Editing a minibinder against dehydrogenase/reductase SDR family member 6

The target is dehydrogenase/reductase SDR family member 6.

Target sequence: SMGRLDGKVILLSAAAQGIGRAAALAFAKEGAKVIATDINKSKLQELEEYYGIQTRVLDVTNKEQIENLAKEIEKIDVLCNVAGFVHHGTILECEETDWDFSMNVNIRSMYLMIKTFLPKMLTQKSGNIINMSSVASSIKGVVNRCVYSTSKAAVIGLTKSVAADFIEQGIRCNCICPGTVDTPSLQERIQARPNPEQALEDFLARQKTGRMATAEEVAQLFVYLASDESAYMTGNQLIIDGGWSL

Starting binder: DDDDDALYRRLIRRVLKLIRDGASPEELRAFIQQAKADGASSSAIRAMRHWLQFFMYGQDGDDDYDD

This is the structural model for those sequences.
């Protein structure tokens, strides 16, 4: 049958688990040819059993690896930059090594990926770039997220810059700004607390909806933005946060 | 200083090689612990722990969990 993404070649980072994994599976279910990448080879290999998904180990902070991957890819319709890293701390707690690591993963990686793959899209006169930002950014001040929020605000700026510069050449560029999503990383941080059950209860009580989003809920926004259904959208920061930023 | 910078880069390259070679999280933790025992700087230890966390959870750059 014809899916919403039939015939599209989609490259995405951080596909081994969490939101990226949910997006990779959702893309393939809708008929895309998915090139799923991650640094974690063993978890990434779990995706190889799914029709329409091929995998490549990739460190998105490594320019040479990105350039080598680009040599293997003839056509790319959608580039999804999902990789991210959450540093916990205030500006006084964030050392330069924390800062540099977060900026490298969260924003420099997107610059490298876009710079490498955009020329292929320009040759095609068609391309679609989707970046993972966050509500913790220029949208909302969130405690203990100094470098994380700085980097995610930069993603919004990068998104709008690419959209503005290349709209006349057939390029769209949008970002997704989730609030709290139930993922392995979040569950591990909750389980690391002295009383995980109480930590989870306290966390859920802070959510206006009484729950977190699922990775699959966010993945459906990725599908919409990757599809031709969103053809008139570019330069947008799309909040999906259950009203947390209100 | 120059010696600390060289050791720092060497340790990061070794962590990345272990990841590429399929090391488990436990093996990575053991490597970092040994590096600490061998006198690696605090900045090197922090960076290696960031790579471990990113390796284990790096797809989850989006949550608002706060203590």

Nothing here is measured: all structures and effects on binding are computed predictions.

Round 1. The binder edits are His50 to Leu, Trp51 to Ile and Asp62 to Arg. In the starting reference, His50 touches target Phe85, Asp98 and Phe101, Trp51 lies against target Ile39, Asp59 and Phe101, and Asp62 hydrogen-bonds to target Ser134. Scored against the reference, the variant's predicted binding is judged far worse. No reliable pose emerges, so contacts cannot explain the loss. The starting design stays.

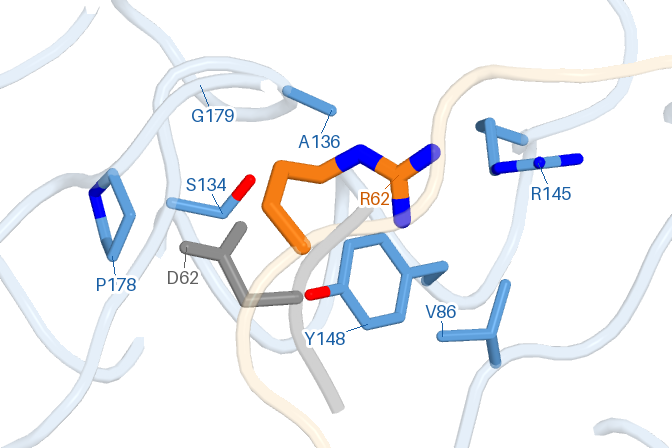
Asp62 to Arg near target Ser134, Arg145 and Tyr148, with the old side chain gray, the new one orange and target residues blue. Here and below, any dashes link polar atoms that lie close in one sampled model; the text counts only contacts that most of the models share.

Round 2. Arg20 to Ala and His50 to Met. Arg20 only grazes target Gln65, while His50 sits against target Phe85 and Phe101 and hydrogen-bonds to target Asp98. The pair leaves the design a stronger predicted binder, and it becomes the reference. Met50 gives up the hydrogen bond but keeps those neighbours and adds target Thr97; Ala20 brushes target Lys41. Flexible, nonpolar methionine probably suits the two aromatic rings, though neither edit is tested alone. Binder Gln59 also gains hydrogen bonds to target Gly84 and Lys152.

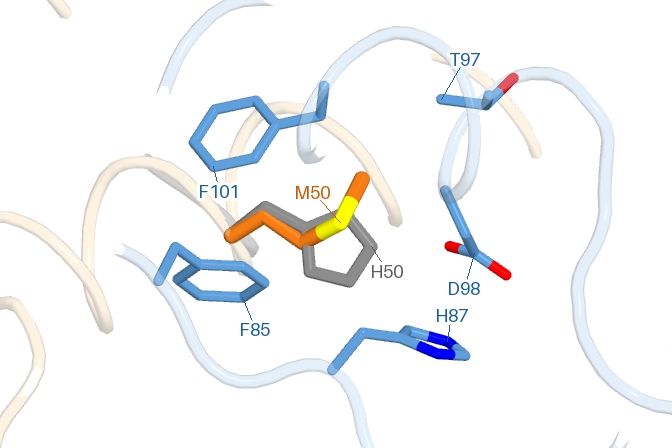
His50 to Met among target Phe85, Thr97, Asp98 and Phe101.

Round 3. Arg46 to Gly, Ala47 to Gln, Trp51 to Asn and Tyr65 to Trp. Arg46 forms a salt bridge with target Asp98, and Ala47 skims target Phe101. Trp51 covers target Ile39, Asp59, Thr61 and Phe101, while Tyr65 rests on target Arg189 and Arg193. Predicted verdict: a large loss. The variant cannot be placed with confidence and is dropped. Removing a salt bridge and a large interface ring could both contribute, as could putting glycine in a helix.

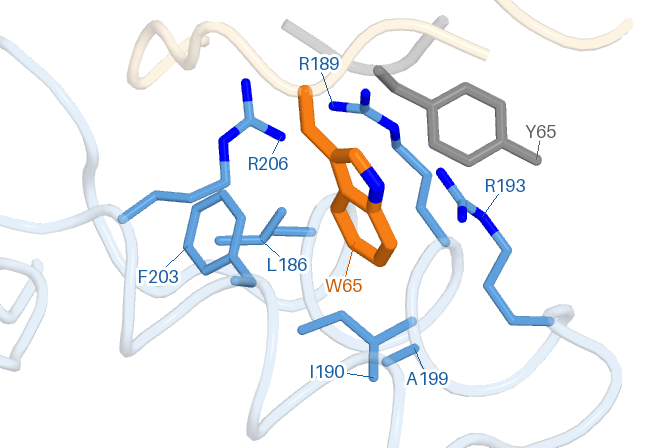
Tyr65 to Trp near target Arg189, Arg193 and Phe203.

Round 4. Met50 to His, Phe55 to Gln and Asp62 to Met. Met50 contacts target Phe85 and Phe101, Phe55 lies on target Asn40, and Asp62 hydrogen-bonds to target Ser134 and Tyr148. With these edits, predicted binding suffers badly, and the reference stands. His50 recovers its bond to target Asp98, Gln55 keeps target Asn40, and Met62 reaches target Ala136, Val142 and Trp244. These contacts do not explain so large a drop, although undoing the methionine at position 50 may be part of it.

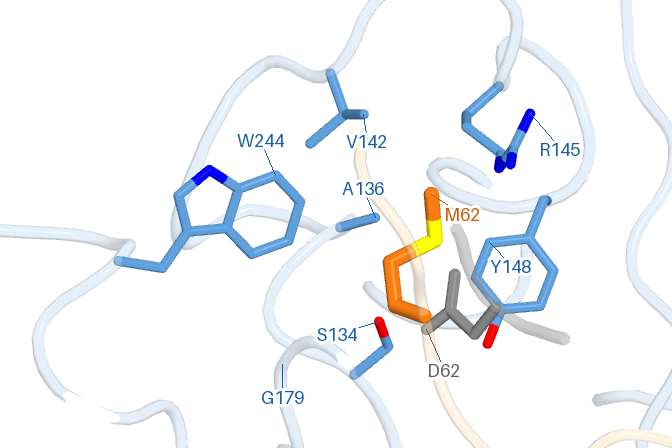
Asp62 to Met among target Ala136, Val142, Tyr148 and Trp244.

Round 5. Gln53 to Gly, Gln59 to Pro, Asp62 to Glu and Asp64 to Glu. Gln53 touches target Phe85, Gln59 bonds to target Gly84 and Lys152, Asp62 bonds to target Ser134 and Tyr148, and Asp64 pairs with target Arg206. Think of this set as a downgrade to predicted binding; it is not kept. Glu62 and Glu64 form salt bridges with target Arg145 and Arg193, respectively. However, Gly53 nearly loses target Phe85 and may loosen the helix, while Pro59, which has no backbone NH, makes neither of glutamine's bonds.

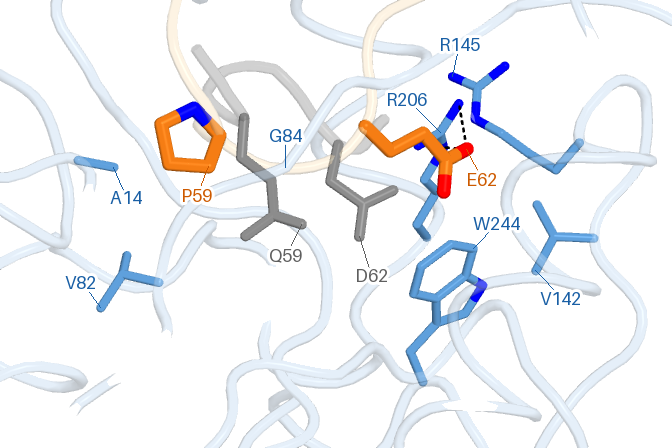
Asp62 to Glu and Gln59 to Pro, with target Val82, Gly84 and Arg145.

Round 6. Leu16 to Ala, Ser43 to Glu, Tyr65 to Val and Asp66 to Thr. Tyr65 lies on target Arg189 and Arg193, its backbone bonded to target His88; the other three make only glancing contact. The variant's predicted affinity falls sharply relative to the reference, which stays. Glu43 bonds to target Thr97, Val65 meets target Phe203, Thr66 meets target His88, and Ala16 has no lasting contact. The cause is unclear, though trimming Leu16 might disturb the binder's own packing.

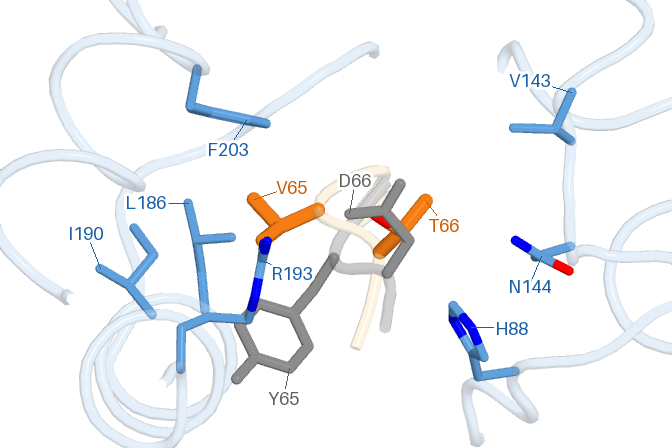
Tyr65 to Val and Asp66 to Thr, with target His88, Arg193 and Phe203.

Round 7. Trp51 to Tyr, Phe55 to Val and Asp60 to Glu. Trp51 spans target Ile39 and Phe101, Phe55 meets target Asn40, and Asp60 touches target Thr183. Compared with the reference, modelled binding is judged far worse, and the edits are discarded. There is no trustworthy pose to inspect. Every variant lacking Trp51 so far behaves this way, hinting that even another aromatic ring may not replace the indole.

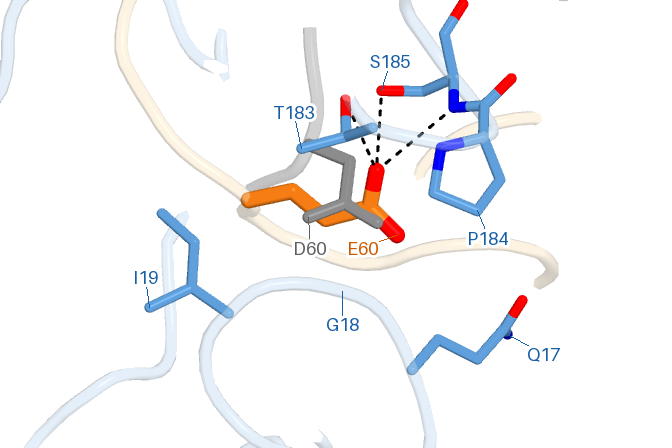
Asp60 to Glu near target Gln17, Thr183 and Ser185.

Round 8. Binder Ile19 to Ala, Met56 to Lys, Asp64 to Glu and Tyr65 to Asp. Ile19 touches target Ile39, the Met56 backbone bonds to target Gln17, Asp64 pairs with target Arg206, and Tyr65 leans on target Arg189 and Arg193. The edits leave a weaker predicted binder and are set aside. Lys56 gains a salt bridge to target Glu188 and Glu64 bonds to target Trp244, but Ala19 loses contact and Asp65 only brushes target Asn144. Lost packing may outweigh the new polar contacts.

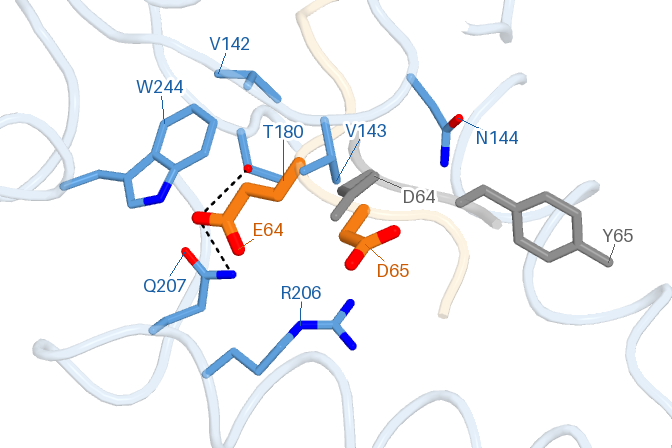
Asp64 to Glu and Tyr65 to Asp, with target Asn144, Arg206 and Trp244.

Round 9. Ala47 to Thr, Phe54 to Ile, Gly61 to Ala and Asp62 to Glu. Ala47 and Gly61 hardly reach the target, Phe54 sits among target Ile39, Gly84, Phe85, Phe101 and Val105, and Asp62 bonds to target Ser134 and Tyr148. Computed verdict: a gain, so all four edits enter the reference. Thr47 settles against target Phe101, Ile54 keeps the hydrophobic neighbours, and Ala61 remains peripheral. Glu62 forms a salt bridge with target Arg145. That bridge also appears in the weaker round 5 variant, so a better fit along the helix may share the credit.

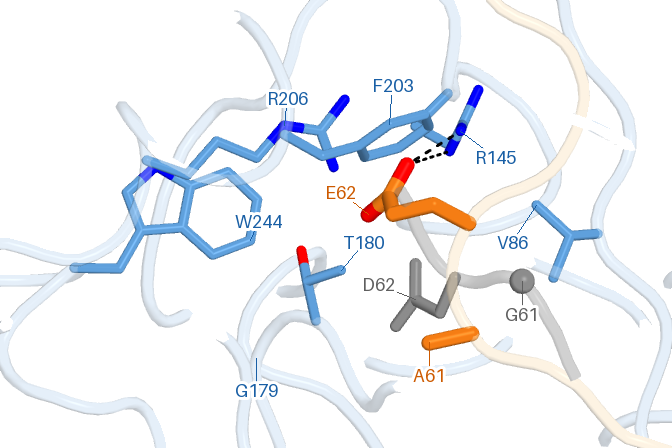
Asp62 to Glu and Gly61 to Ala, with target Val86 and Arg145.

Round 10. Phe55 to Tyr, Tyr57 to Leu, Asp60 to Tyr and Tyr65 to Val. The Phe55 backbone bonds to target Gln17 and Asn40, Tyr57 lies on target Ser185 and Arg189, Asp60 bonds to target Thr183 and Ser185, and Tyr65 touches target Arg193 and Phe203. For this combination, predicted binding suffers, and the reference holds. The pose moves, with Tyr60 against target Ile19, Val82, Gly84 and Met132. Positions 55, 57 and 60 all lose hydrogen bonds, which the new packing apparently cannot repay.

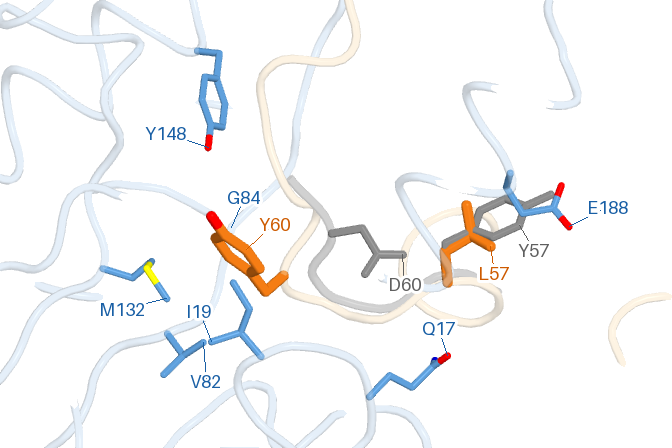
Asp60 to Tyr and Tyr57 to Leu near target Val82, Met132 and Glu188, with the old binder overlaid on the new pose.

Round 11. Thr47 to Gln, Gln59 to Val and Asp64 to Tyr. Thr47 touches target Phe101, Gln59 lies along target Val82, Ala83 and Gly84, and the Asp64 backbone bonds to target His88. Count this as a downgrade to modelled binding, with nothing carried forward. Gln47 and Val59 retain the old partners, Val59 adds target Ala14, and Tyr64 trades the backbone bond for contact with target Val86. These modest changes offer no clear explanation.

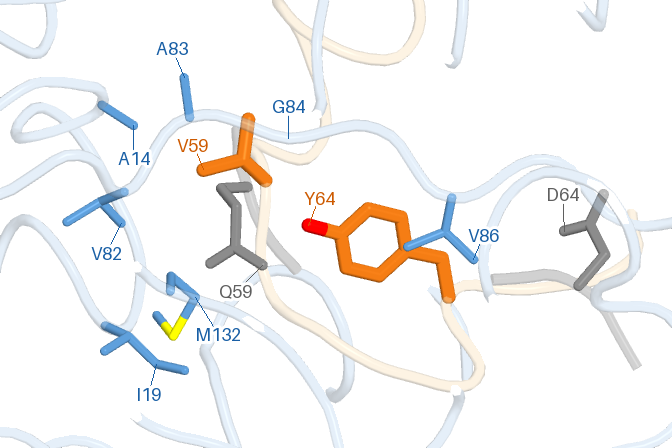
Gln59 to Val and Asp64 to Tyr, with target Ala14, Val82 and Val86.

Round 12. Asp1 to Ser, Arg14 to Glu, Gln59 to Glu and Ala61 to Gly. The first two residues have no persistent target contact, Gln59 runs along target Val82 through Gly84, and Ala61 grazes target Val86. The variant's predicted affinity roughly matches the reference, which is retained. Glu59 keeps only target Gly84, while binder Glu62 gains a salt bridge to target Arg193. These changes may cancel, and the other edited positions remain peripheral or out of contact.

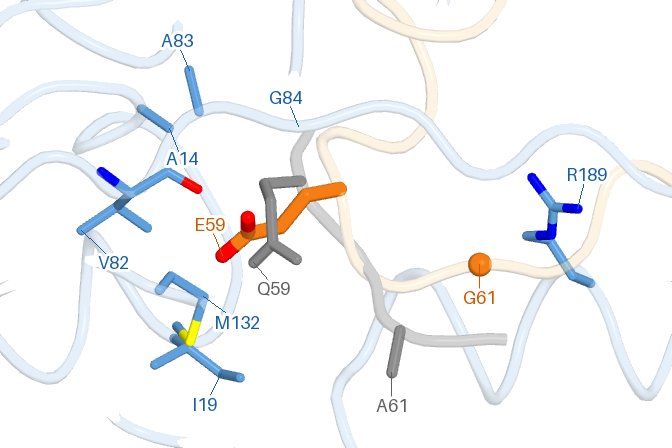
Gln59 to Glu and Ala61 to Gly, with target Val82, Gly84 and Arg189.

Round 13. Ile54 to Met, Phe55 to Arg, Asp60 to Thr and Asp63 to Trp. Ile54 contacts the hydrophobic patch that includes target Ile39, the Phe55 backbone bonds to target Gln17 and Asn40, Asp60 bonds to target Thr183 and Ser185, and Asp63 is scarcely engaged. Against the reference, computed binding is judged far worse, and the set is dropped. In a shifted pose, Met54 loses target Ile39, Arg55 loses both backbone bonds, and Thr60 bonds to the target Gly84 backbone instead. Trp63 adds little. The helix probably sits less well.

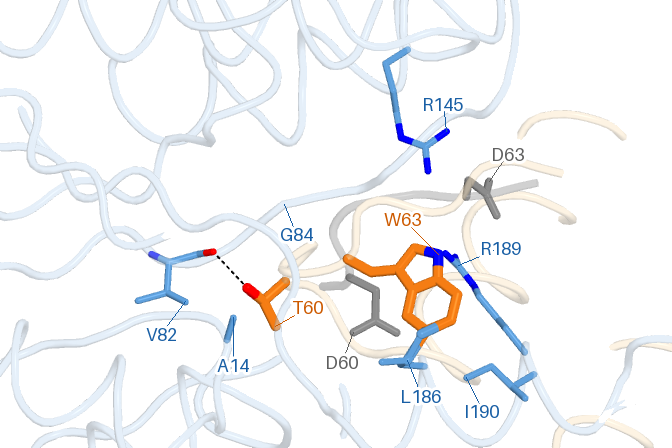
Asp63 to Trp and Asp60 to Thr near target Gly84, Arg145 and Leu186, with the old binder overlaid on the new pose.

Round 14. Trp51 to Thr and Tyr65 to Gln. Trp51 covers target Ile39, Thr61 and Phe101, and Tyr65 rests on target Arg193 and Phe203. The pair leaves a much weaker predicted binder and is not kept. Both new side chains only skim the target, and binder Ile54 loses target Ile39 too. Tryptophan may therefore both supply packing and hold its neighbour in place, although the second edit prevents clean attribution.

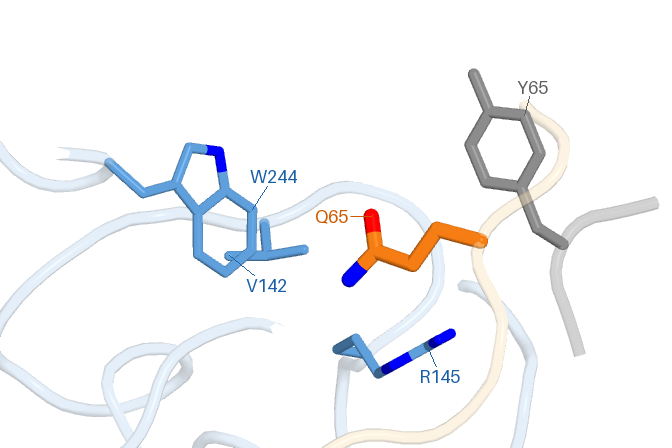
Tyr65 to Gln near target Val142, Arg145 and Trp244, with the old binder overlaid on the new pose.

Round 15. Met50 to Trp, Trp51 to Ala and Phe55 to Gln. Met50 and Trp51 together cover target Ile39, Phe85 and Phe101, and Phe55 lies on target Asn40. Predicted verdict: a heavy loss, leaving the reference unchanged. No dependable pose is found. A tryptophan one position earlier points in a different direction from the helix, so it probably cannot stand in for Trp51.

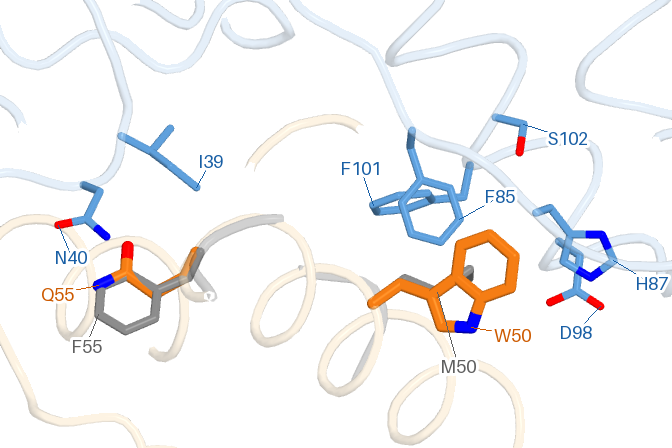
Met50 to Trp and Phe55 to Gln near target Asn40, Phe85 and Phe101, with the variant overlaid on the earlier pose.

Round 16. Binder Leu18 to Met, Ile19 to Met and Gln59 to Ala. Leu18 has no stable target contact, Ile19 touches target Ile39, and Gln59 follows target Val82 through Gly84. With these edits, predicted binding improves, and the variant becomes the reference. Met18 stays off the interface, while Met19 keeps target Ile39 and adds a backbone bond with target Lys41. Ala59 retains target Val82 and Ala83. Its small size may make room for binder Asp60, which releases its bond to target Thr183 and bonds to the backbone of target Gly84 and Phe85.

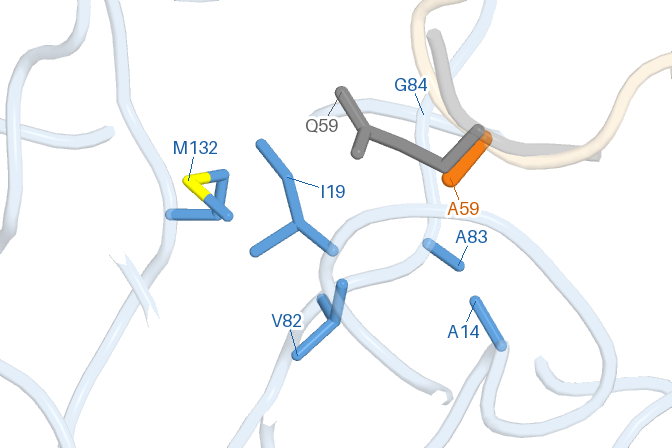
Gln59 to Ala beside target Val82, Ala83 and Gly84.

Round 17. Asp63 to Pro, Asp64 to Glu, Tyr65 to Asp and Asp66 to Glu. Tyr65 rests on target Arg193, while the aspartates make little or no contact. Think of the set as roughly neutral for predicted binding; the reference stays. Pro63 meets target Val86, His88 and Arg145, and Asp65 forms a salt bridge with target Arg193. The glutamates remain largely free. Charge pairing and proline packing may compensate for the missing ring.

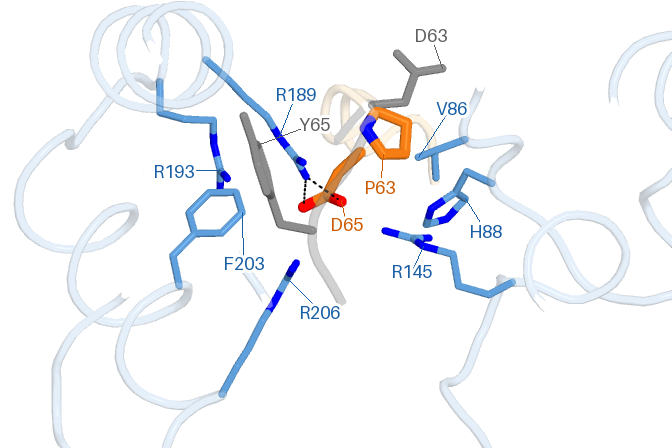
Asp63 to Pro and Tyr65 to Asp, with target Val86, His88, Arg145 and Arg193.

Round 18. Phe55 to Gln, Gly58 to Gln, Ala59 to Phe and Ala61 to Gln. Phe55 lies on target Asn40, Ala59 touches target Val82 and Ala83, and Gly58 and Ala61 make only light contact. The variant's predicted affinity drops far below the reference, and it is discarded. Phe59 reaches target Met132 and Lys152, and Gln61 bonds to target Ser134 and Tyr148. But the binder shifts: Trp51 loses target Thr61 and Val105, and Ile54 loses target Ile39. A bulkier loop may lever the helix out of place.

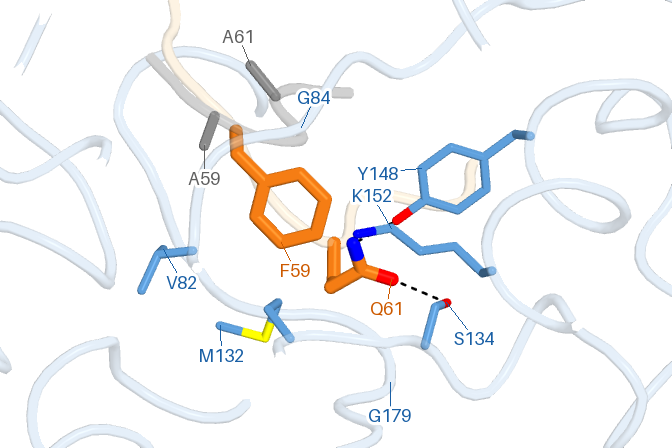
Ala59 to Phe and Ala61 to Gln, with target Met132, Ser134, Tyr148 and Lys152.

The best design overall comes from round 16 and carries the edits of rounds 2, 9 and 16. It is predicted to bind far better than the start, with a confidently modelled interface.

Final binder: DDDDDALYRRLIRRVLKMMADGASPEELRAFIQQAKADGASSSAIRTMRMWLQIFMYGADAEDDYDD

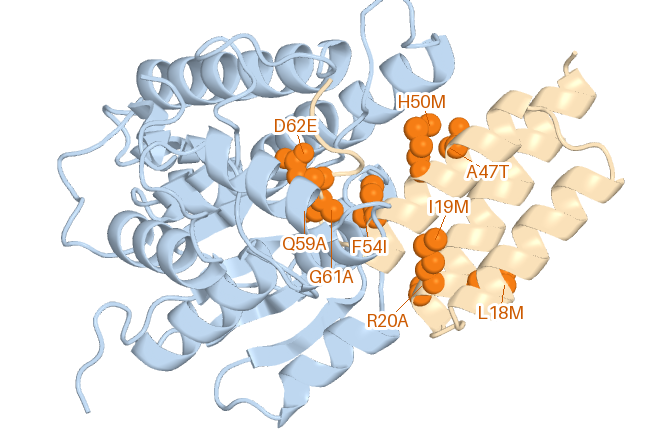
The final complex, with the target pale blue, the binder pale orange and side chains that differ from the start as orange spheres.

The predictions favor a nonpolar helix face against target Ile39, Phe85, Phe101 and Val105. The binder supplies flexible Met50, broad aromatic Trp51 and branched Ile54, supported by Thr47 and Met19. At the edges, binder Arg46 pairs with target Asp98, Phe55 lies on target Asn40, and Tyr57 rests on target Ser185 and Arg189. In the following loop, they favor small residues at binder positions 59 and 61, with acidic Asp60 and Glu62 facing target Lys152 and Arg145. The tail beyond tolerates some change.

The predictions argue against replacing binder Trp51, which always accompanies a large loss, and against replacing Phe55 or Asp60. They also disfavor glycine in the contact helix and bulky loop residues that gain contacts while displacing it. Because every edit is tried alongside others, these preferences for individual positions remain inferences.